The target is a protease complex subunit PrcB family protein from Stagnimonas aquatica: MLMRGFTPATAVLAALALTACAQVSPVAEGVAQLPRKAVSGTVDFLEFVFERPELAVEVLEVARLQQCNSSGREASLEMLAGPAAVVGWEQAHALQFTDKSGELLPGLYAVAEMGERSTGGYALLVSRKAAVKDDTLYLKATFLSPSTAGMASQQLTSPCVLVALPAQAEFHRLVLVDQNNQPRARWSPLAPQ

The starting design is a 63-residue helical minibinder: MTRFEQAKAHFEEQYGELPTHEAYADMLRVLLPEPIAESLARKYSAEELARILDALGEAEKAQ

Co-folded model of the target and the binder:
Amino acid sequence: MLMRGFTPATAVLAALALTACAQVSPVAEGVAQLPRKAVSGTVDFLEFVFERPELAVEVLEVARLQQCNSSGREASLEMLAGPAAVVGWEQAHALQFTDKSGELLPGLYAVAEMGERSTGGYALLVSRKAAVKDDTLYLKATFLSPSTAGMASQQLTSPCVLVALPAQAEFHRLVLVDQNNQPRARWSPLAPQ
Amino acid sequence: MTRFEQAKAHFEEQYGELPTHEAYADMLRVLLPEPIAESLARKYSAEELARILDALGEAEKAQ
């Protein structure tokens, strides 16, 4: 059970260096430095969740945009209960995901936002392989940064992804997890958190 | 991992082991400015796009 240092082997080159290493380690997500056990334990838990085929579900990327007019720099995640909710979100953000947004199939969606960035070259890529455990759907995503050398445009961007979710009543919460098994955003229906 | 390698892992997962023109074009849209990616996708075959992607990955490693 324990979550120490992280070492889900390999995926954590940069993140491990950031999270303090050592070895023996611990407990929470992106929050103040509570015991390092919380951080390590969370990474170990998420590694377990994504490794279990019996927990696996598929999600579908519907659209990716580079500019979603995000309101802040932090990642965010929101469930959208049907195409009308998607249209409402599009209107609130002054965008369209596709020319055919009014033709979305019935079902559940989520929008994941990376947050505002000062250049281009960022991307948010959501894996089709998600997992459900304990009433929570875990979305796995890669948060890409620009390559070095200043090849990125100097314009504000805010990448986001619209994802179709499985039409099941087996979860009521969402968590967005990055490529280093770090949680980056959550959604709950009553946001009691 | 490089930015190219992270993108490649994503698109290999999404499209499987037999990548198509669609898969290569989608990967290019992440790695390059959209007008350039679209121009390459219109001009080149899947095999040619694969070689272009390989060259982009090698160029990134050389930085």
């Amino acid at each position: 059970m324990l979550m120490r240092g992280f070492t889900p082997a390999t995926a954590v080159l940069a993140a491990l260096a950031l999270t303090a290493c050592a070895q023996v380690s611990p407990v929470a997500e992106g929050v103040a430095q509570l015991p390092r056990k919380a951080v390590s334990g969370t990474v170990d838990f998420l590694e377990f969740v994504f490794e279990r085929p019996e927990l696996a579900v598929e999600v579908l990327e519907v659209a990716r945009l580079q500019q979603c007019n995000s309101s802040g720099r932090e990642a965010s995640l929101e469930m959208l209960a049907g195409p009308a909710a998607v249209v409402g979100w599009e209107q609130a953000h002054a965008l369209q995901f596709t020319d055919k947004s009014g033709e979305l199939l019935p079902g559940l969606y989520a929008v994941a936002e990376m947050g505002e960035r000062s250049t281009g070259g960022y991307a948010l890529l959501v894996s089709r392989k998600a997992a459900v455990k304990d009433d929570t759907l875990y979305l796995k995503a890669t948060f890409l940064s620009p390559s070095t050398a200043g090849m990125a445009s100097q314009q504000l961007t805010s990448p986001c992804v619209l994802v179709a979710l499985p039409a099941q009543a087996e979860f009521h919460r969402l968590v967005l997890v990055d490529q280093n098994n770090q949680p980056r955003a959550r959604w709950s229906p009553l946001a009691p958190q | 991992m490089t930015r190219f390698e992270q993108a490649k892992a994503h698109f290999e997962e999404q499209y499987g082991e037999l990548p198509t023109h669609e898969a290569y074009a989608d990967m290019l849209r992440v790695l390059l400015p959209e007008p350039i990616a679209e121009s390459l996708a219109r001009k080149y075959s899947a095999e040619e796009l694969a070689r272009i992607l390989d060259a982009l990955g090698e160029a990134e490693k050389a930085q």

The site lies along target strands bearing L125, V126, T142 and L144, and the loops beside them. Binder helix 1 makes most of the contacts, with help from helix 2. The structures are computer models, and every effect on binding is predicted from them, not measured. Below, residues belong to the binder unless marked as the target's.

## Candidate 1

Problem: In helix 1, Q6 rests on target T142 and L144, and H10 on target L125 and V126. E60 in helix 4 has no lasting contact. What does Q6->E + H10->Y + E60->Q do?

Solution: Computed binding goes down sharply, and no reliable pose emerges. A new charge or a larger ring may fit poorly against the strands, but the effects cannot be separated.

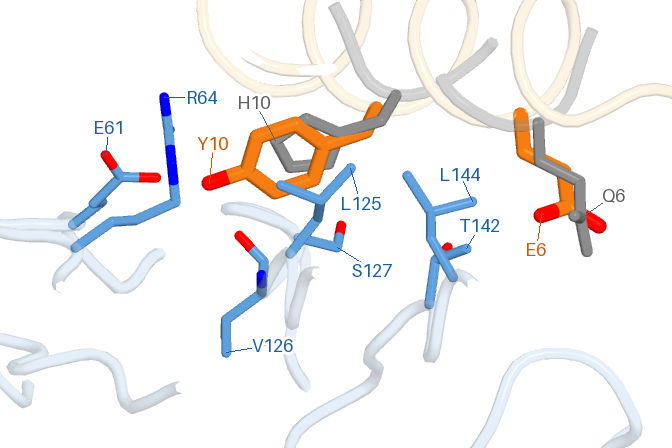
H10->Y and Q6->E overlaid on the earlier pose near target L125, V126, T142 and L144, with old side chains gray, new ones orange and target residues blue. Only one of the repeated predictions is pictured each time, with dashes for its possible hydrogen bonds; the text follows the consensus of the predictions, so the two can differ.

## Candidate 2

Problem: H10->S alone replaces the ring lying against target L125 and V126 with a small polar group. How does binding respond?

Solution: Computed binding goes far down. The binder cannot be placed with confidence, plausibly because serine is too short to cover the same surface.

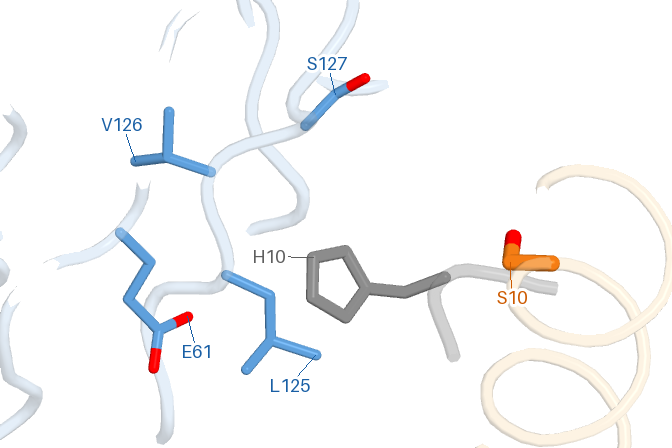
H10->S overlaid on the earlier pose near target L125, V126 and S127.

## Candidate 3

Problem: H10->V offers the same nonpolar neighbors, target L125 and V126, a nonpolar partner. What follows?

Solution: Computed binding again goes down steeply, with no dependable pose. Taken with serine, this suggests that histidine's reach, flat shape or hydrogen bonding matters more than hydrophobicity.

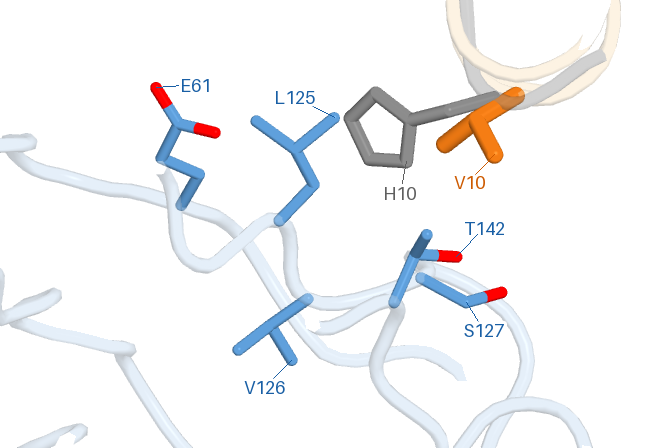
H10->V overlaid on the earlier pose near target L125, V126 and T142.

## Candidate 4

Problem: E13 in helix 1 hydrogen-bonds to target S127, bonds through its backbone to target R128, and touches target K129. M1 and E60 lack steady contacts. What comes of M1->L + E13->D + E60->Q?

Solution: Computed binding goes down. D13 keeps the bond to target S127 and forms a salt bridge with target K129, but the pose shifts: Q14 gains target R128 while Q6 loses target T142. The new charge pair may not repay that rearrangement.

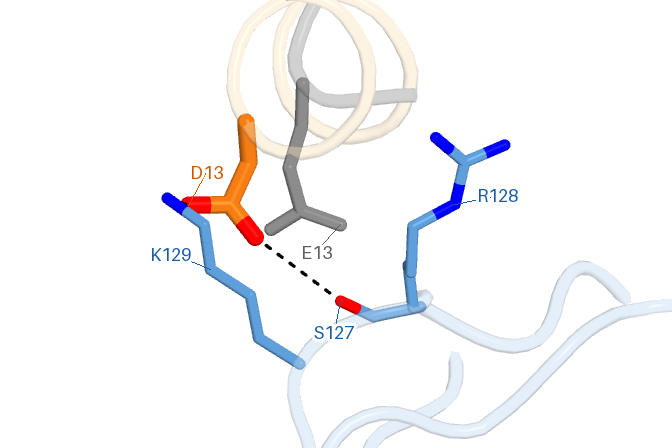
E13->D beside target S127, R128 and K129.

## Candidate 5

Problem: R3, early in helix 1, hydrogen-bonds to the backbone of target G121 and S145 and leans on target P146. What does the charge reversal R3->E do?

Solution: It sends computed binding far down and leaves the pose uncertain. Arginine can donate hydrogen bonds to backbone carbonyls and glutamate cannot, so an anchor is probably lost.

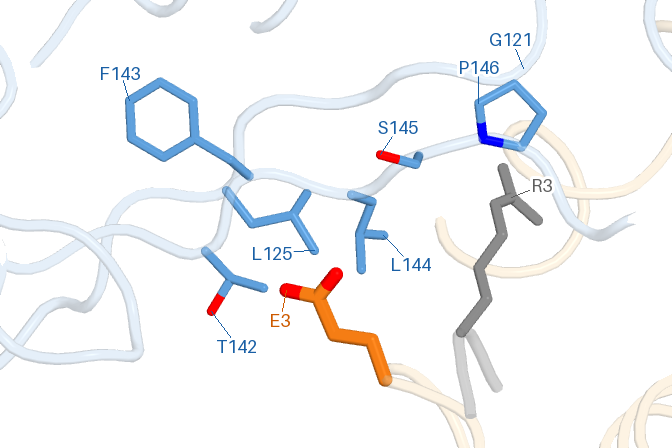
R3->E overlaid on the earlier pose near target G121, S145 and P146.

## Candidate 6

Problem: Along helix 1, A7 grazes target L125 and L144, H10 meets target L125 and V126, and F11 meets target R64 and L125. How does A7->E + H10->P + F11->Y fare?

Solution: Computed binding goes down heavily, without a reliable pose. Proline may disrupt the helix, and glutamate may put charge against the target's leucines.

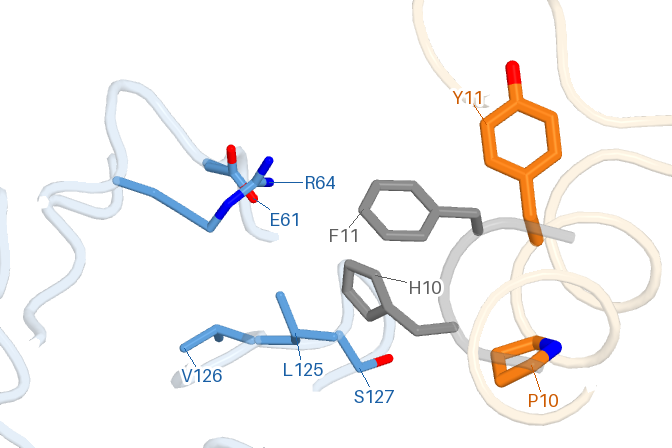
H10->P and F11->Y overlaid on the earlier pose near target R64, L125 and V126.

## Candidate 7

Problem: The starting sequence is still the best design so far. E13->W puts a large aromatic group where glutamate contacts target S127, R128 and K129. What happens?

Solution: Computed binding goes up, and the mutation is kept. W13 lies against target F50, S127, K129 and K140, with a backbone hydrogen bond to target K129. Its ring probably suits the phenyl group and the lysines' hydrocarbon stems better than either acid does. The pose also shifts, and Q6 takes over from R3 in bonding to target S145.

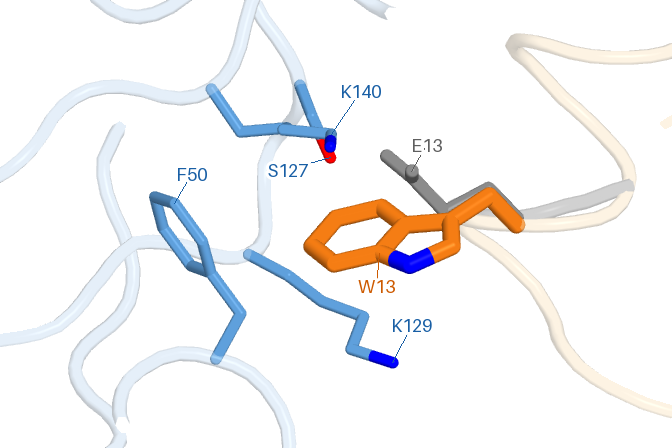
E13->W among target F50, S127, K129 and K140, with the old binder overlaid on the new pose.

## Candidate 8

Problem: E60 now touches and hydrogen-bonds to target S147. Y24 in helix 2 and I36 in helix 3 have no steady target contact. What does Y24->N + I36->V + E60->D yield?

Solution: Computed binding goes up, and all three mutations carry forward. D60 keeps the hydrogen bond, while N24 and V36 stay off the target. A shorter acid might lose less freedom on binding, but the contacts do not single out a cause.

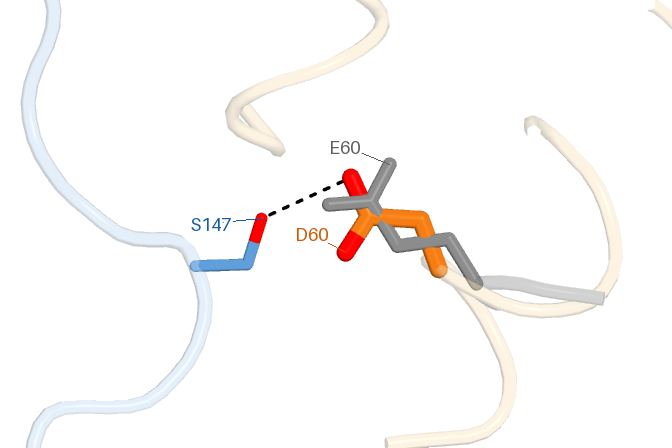
E60->D beside target S147.

## Candidate 9

Problem: In helix 1, F4 brushes target S147 and Y15 rests on target R128. D60 bonds to target S147. What is the effect of F4->Y + Y15->W + D60->A?

Solution: Computed binding goes down sharply. W15 still meets target R128, but Y4 and A60 have no steady contact, and R3 no longer presses against target G121. Alanine's inability to keep the side-chain hydrogen bond may contribute.

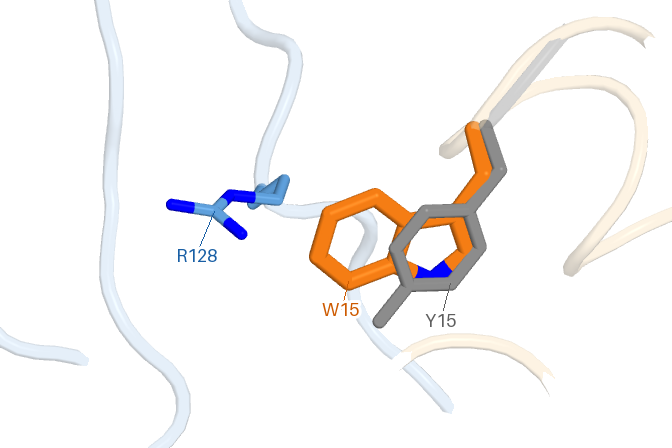
Y15->W beside target R128.

## Candidate 10

Problem: R3 engages target G121, P146 and S147, and F4 skims that serine. Q14, late in helix 1, hydrogen-bonds to target S127 and the backbone of target R128. What follows from R3->A + F4->H + Q14->Y?

Solution: Computed binding goes far down, and no trustworthy pose is found. Removing hydrogen-bonding groups near both ends of the helix may loosen its hold on the target loops.

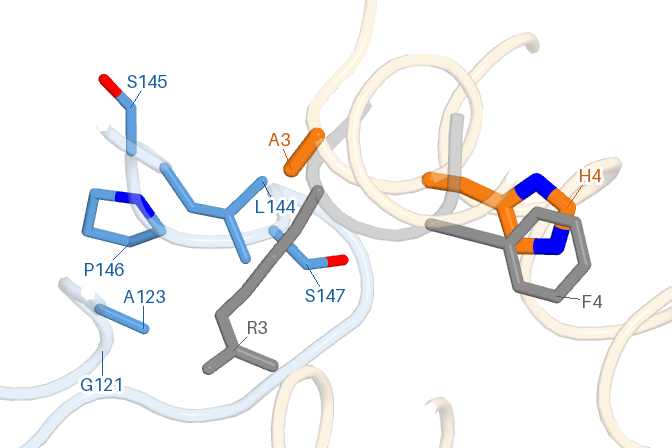
R3->A and F4->H near target G121, P146 and S147.

## Candidate 11

Problem: F4 only grazes target S147, and neither loop residue P19 nor M27 in helix 2 holds a target contact. What does F4->T + P19->E + M27->F do?

Solution: Computed binding goes up, making this the best design so far. The mutated residues gain no contacts, but A7 now settles against target L144. An indirect adjustment of helix 1 is possible, though no single mutation can be credited.

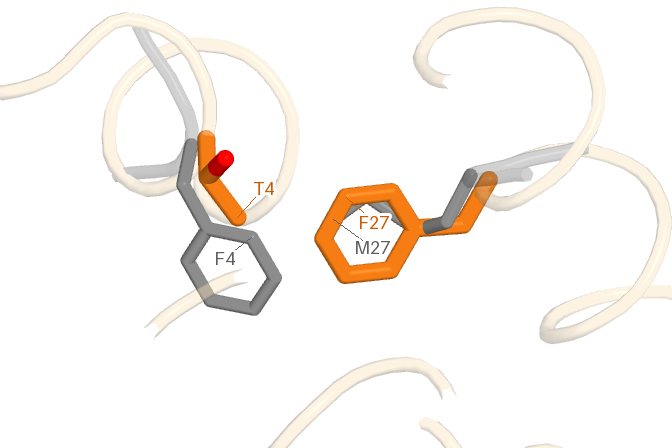
F4->T and M27->F, with no target residue near enough to draw.

## Candidate 12

Problem: Q6 and A7 both sit against target L144, and Q6 bonds to the side chain and backbone of target S145. Terminal Q63 brushes target M151. How does Q6->Y + A7->I + Q63->Y fare?

Solution: Computed binding goes down steeply. Y6 meets target Q179 instead, I7 stays on target L144, and Y63 reaches target A149. Position 6 loses its hydrogen bonds, F11 loses target L125 and W13 loses target S127, suggesting that added bulk unseats the helix.

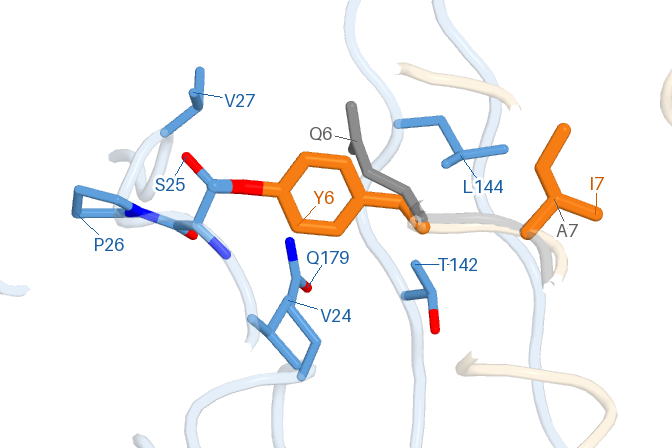
Q6->Y and A7->I near target T142, L144 and Q179, with the old binder overlaid on the new pose.

## Candidate 13

Problem: Q6->K + A7->K + R29->I changes the same pair beside target L144, plus a helix 2 residue lightly touching target R64. Which way does binding move?

Solution: Computed binding goes far down, with no convincing pose. Two long, charged side chains are probably hard to accommodate against a leucine.

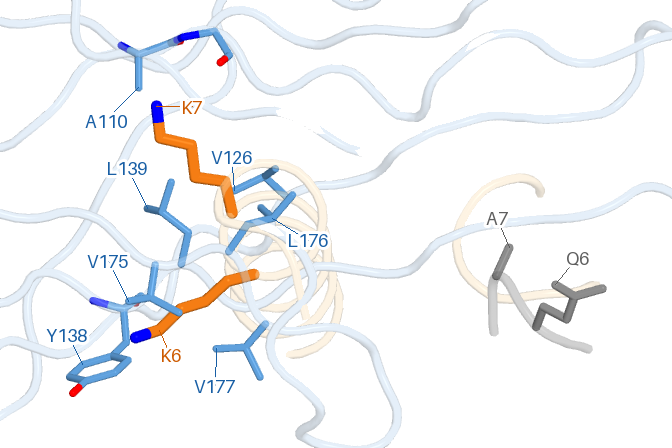
Q6->K and A7->K overlaid on the earlier pose, with target residues including V126, Y138 and L139.

## Candidate 14

Problem: Q6 bonds to target S145, Y15 rests on target R128, and V30 in helix 2 meets target L125. What does shrinking all three through Q6->N + Y15->V + V30->A do?

Solution: Computed binding goes down sharply, and the binder's placement is uncertain. Asparagine keeps the amide but may fall short of its partner, while the other mutations remove packing surface.

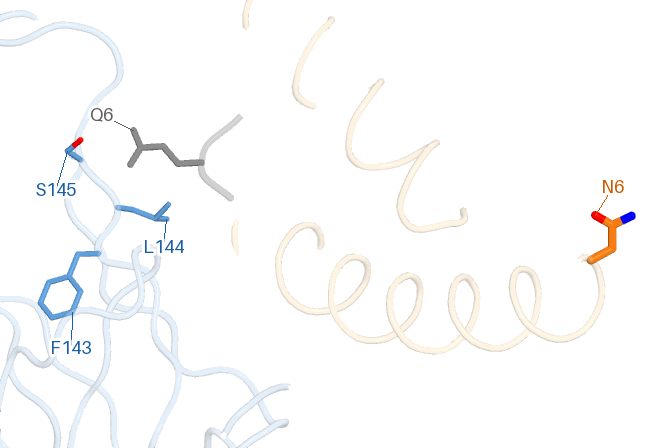
Q6->N overlaid on the earlier pose near target F143, L144 and S145.

## Candidate 15

Problem: Target R128 touches Y15 and forms a salt bridge with E22 in helix 2, while target S147 bonds to D60. What results from Y15->H + E22->S + D60->F?

Solution: Computed binding goes down by a wide margin. H15 hydrogen-bonds to target R128, but S22 hardly reaches it, F60 has no steady contact, and Q14 loses its bond to target S127. The new bond apparently cannot replace the lost polar interactions.

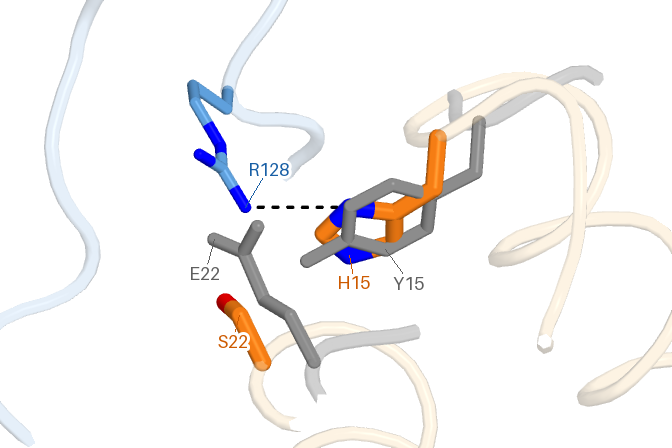
Y15->H and E22->S beside target R128.

## Candidate 16

Problem: Q6 and D60 hydrogen-bond to target S145 and S147 respectively, and V30 lies against target L125. What does Q6->R + V30->A + D60->N do?

Solution: Computed binding goes far down. R6 rests on target T142 and L144, and A30 still reaches target L125, but positions 6 and 60 lose their bonds to the serines. Extra packing by R3 and H10 seems insufficient to compensate.

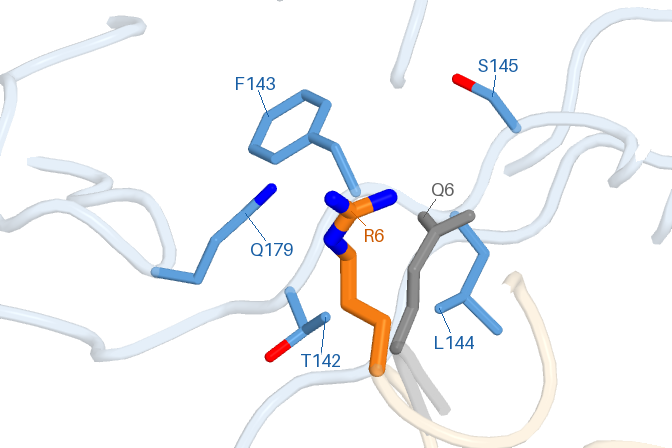
Q6->R near target T142, L144 and S145.

## Candidate 17

Problem: T2, just before helix 1, grazes target S147. Q6 contacts target L144 and S145, and Y15 contacts target R128. How does T2->I + Q6->E + Y15->V fare?

Solution: Computed binding goes down heavily, without a dependable pose. Glutamate lacks glutamine's hydrogen-bond donor and valine lacks tyrosine's broad ring, and either loss could matter.

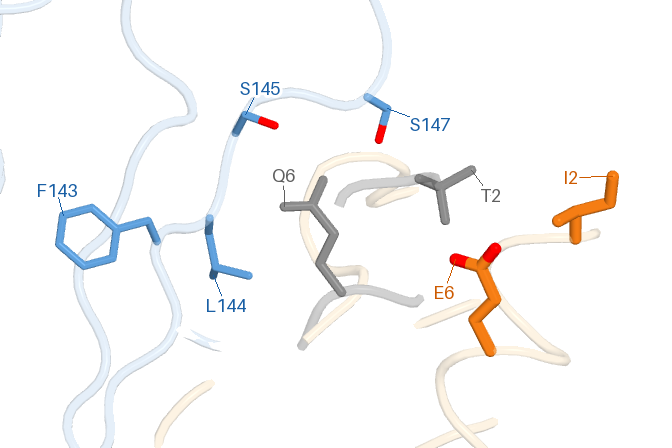
Q6->E and T2->I overlaid on the earlier pose near target L144, S145 and S147.

## The overall best design

Candidate 11 is the best, carrying F4->T + E13->W + P19->E + Y24->N + M27->F + I36->V + E60->D. Its computed binding is far above that of the start, and its interface is modelled with confidence.

Its sequence is: MTRTEQAKAHFEWQYGELETHEANADFLRVLLPEPVAESLARKYSAEELARILDALGEADKAQ

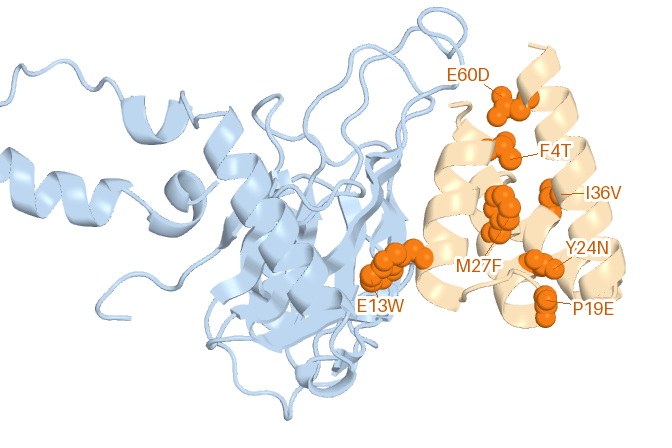
The final complex, with the target pale blue, the binder pale orange and side chains that differ from the start as orange spheres.

## What the predictions favor

The predictions favor a helix that packs along the target strands and hydrogen-bonds to the flanking loops. Single mutations give the clearest evidence: arginine at position 3 for the backbone of target G121, histidine at 10 to cover target L125 and V126 and bond to target T142, and tryptophan at 13 for the patch around target F50, K129 and K140.

Combined mutations and modelled contacts more tentatively support glutamine at 6 for target S145, a small alanine at 7 against target L144, and nonpolar F11 and V30 on target L125. The amide of Q14, ring of Y15 and acid of E22 surround target R128, while an acid at 60 bonds to target S147.

The predictions argue against reversing the charge at 3 or shrinking the side chain at 10. They also disfavor combinations that put proline in helix 1, add bulk or charge at 6 and 7, or give up the hydrogen bonds to the target's loop serines.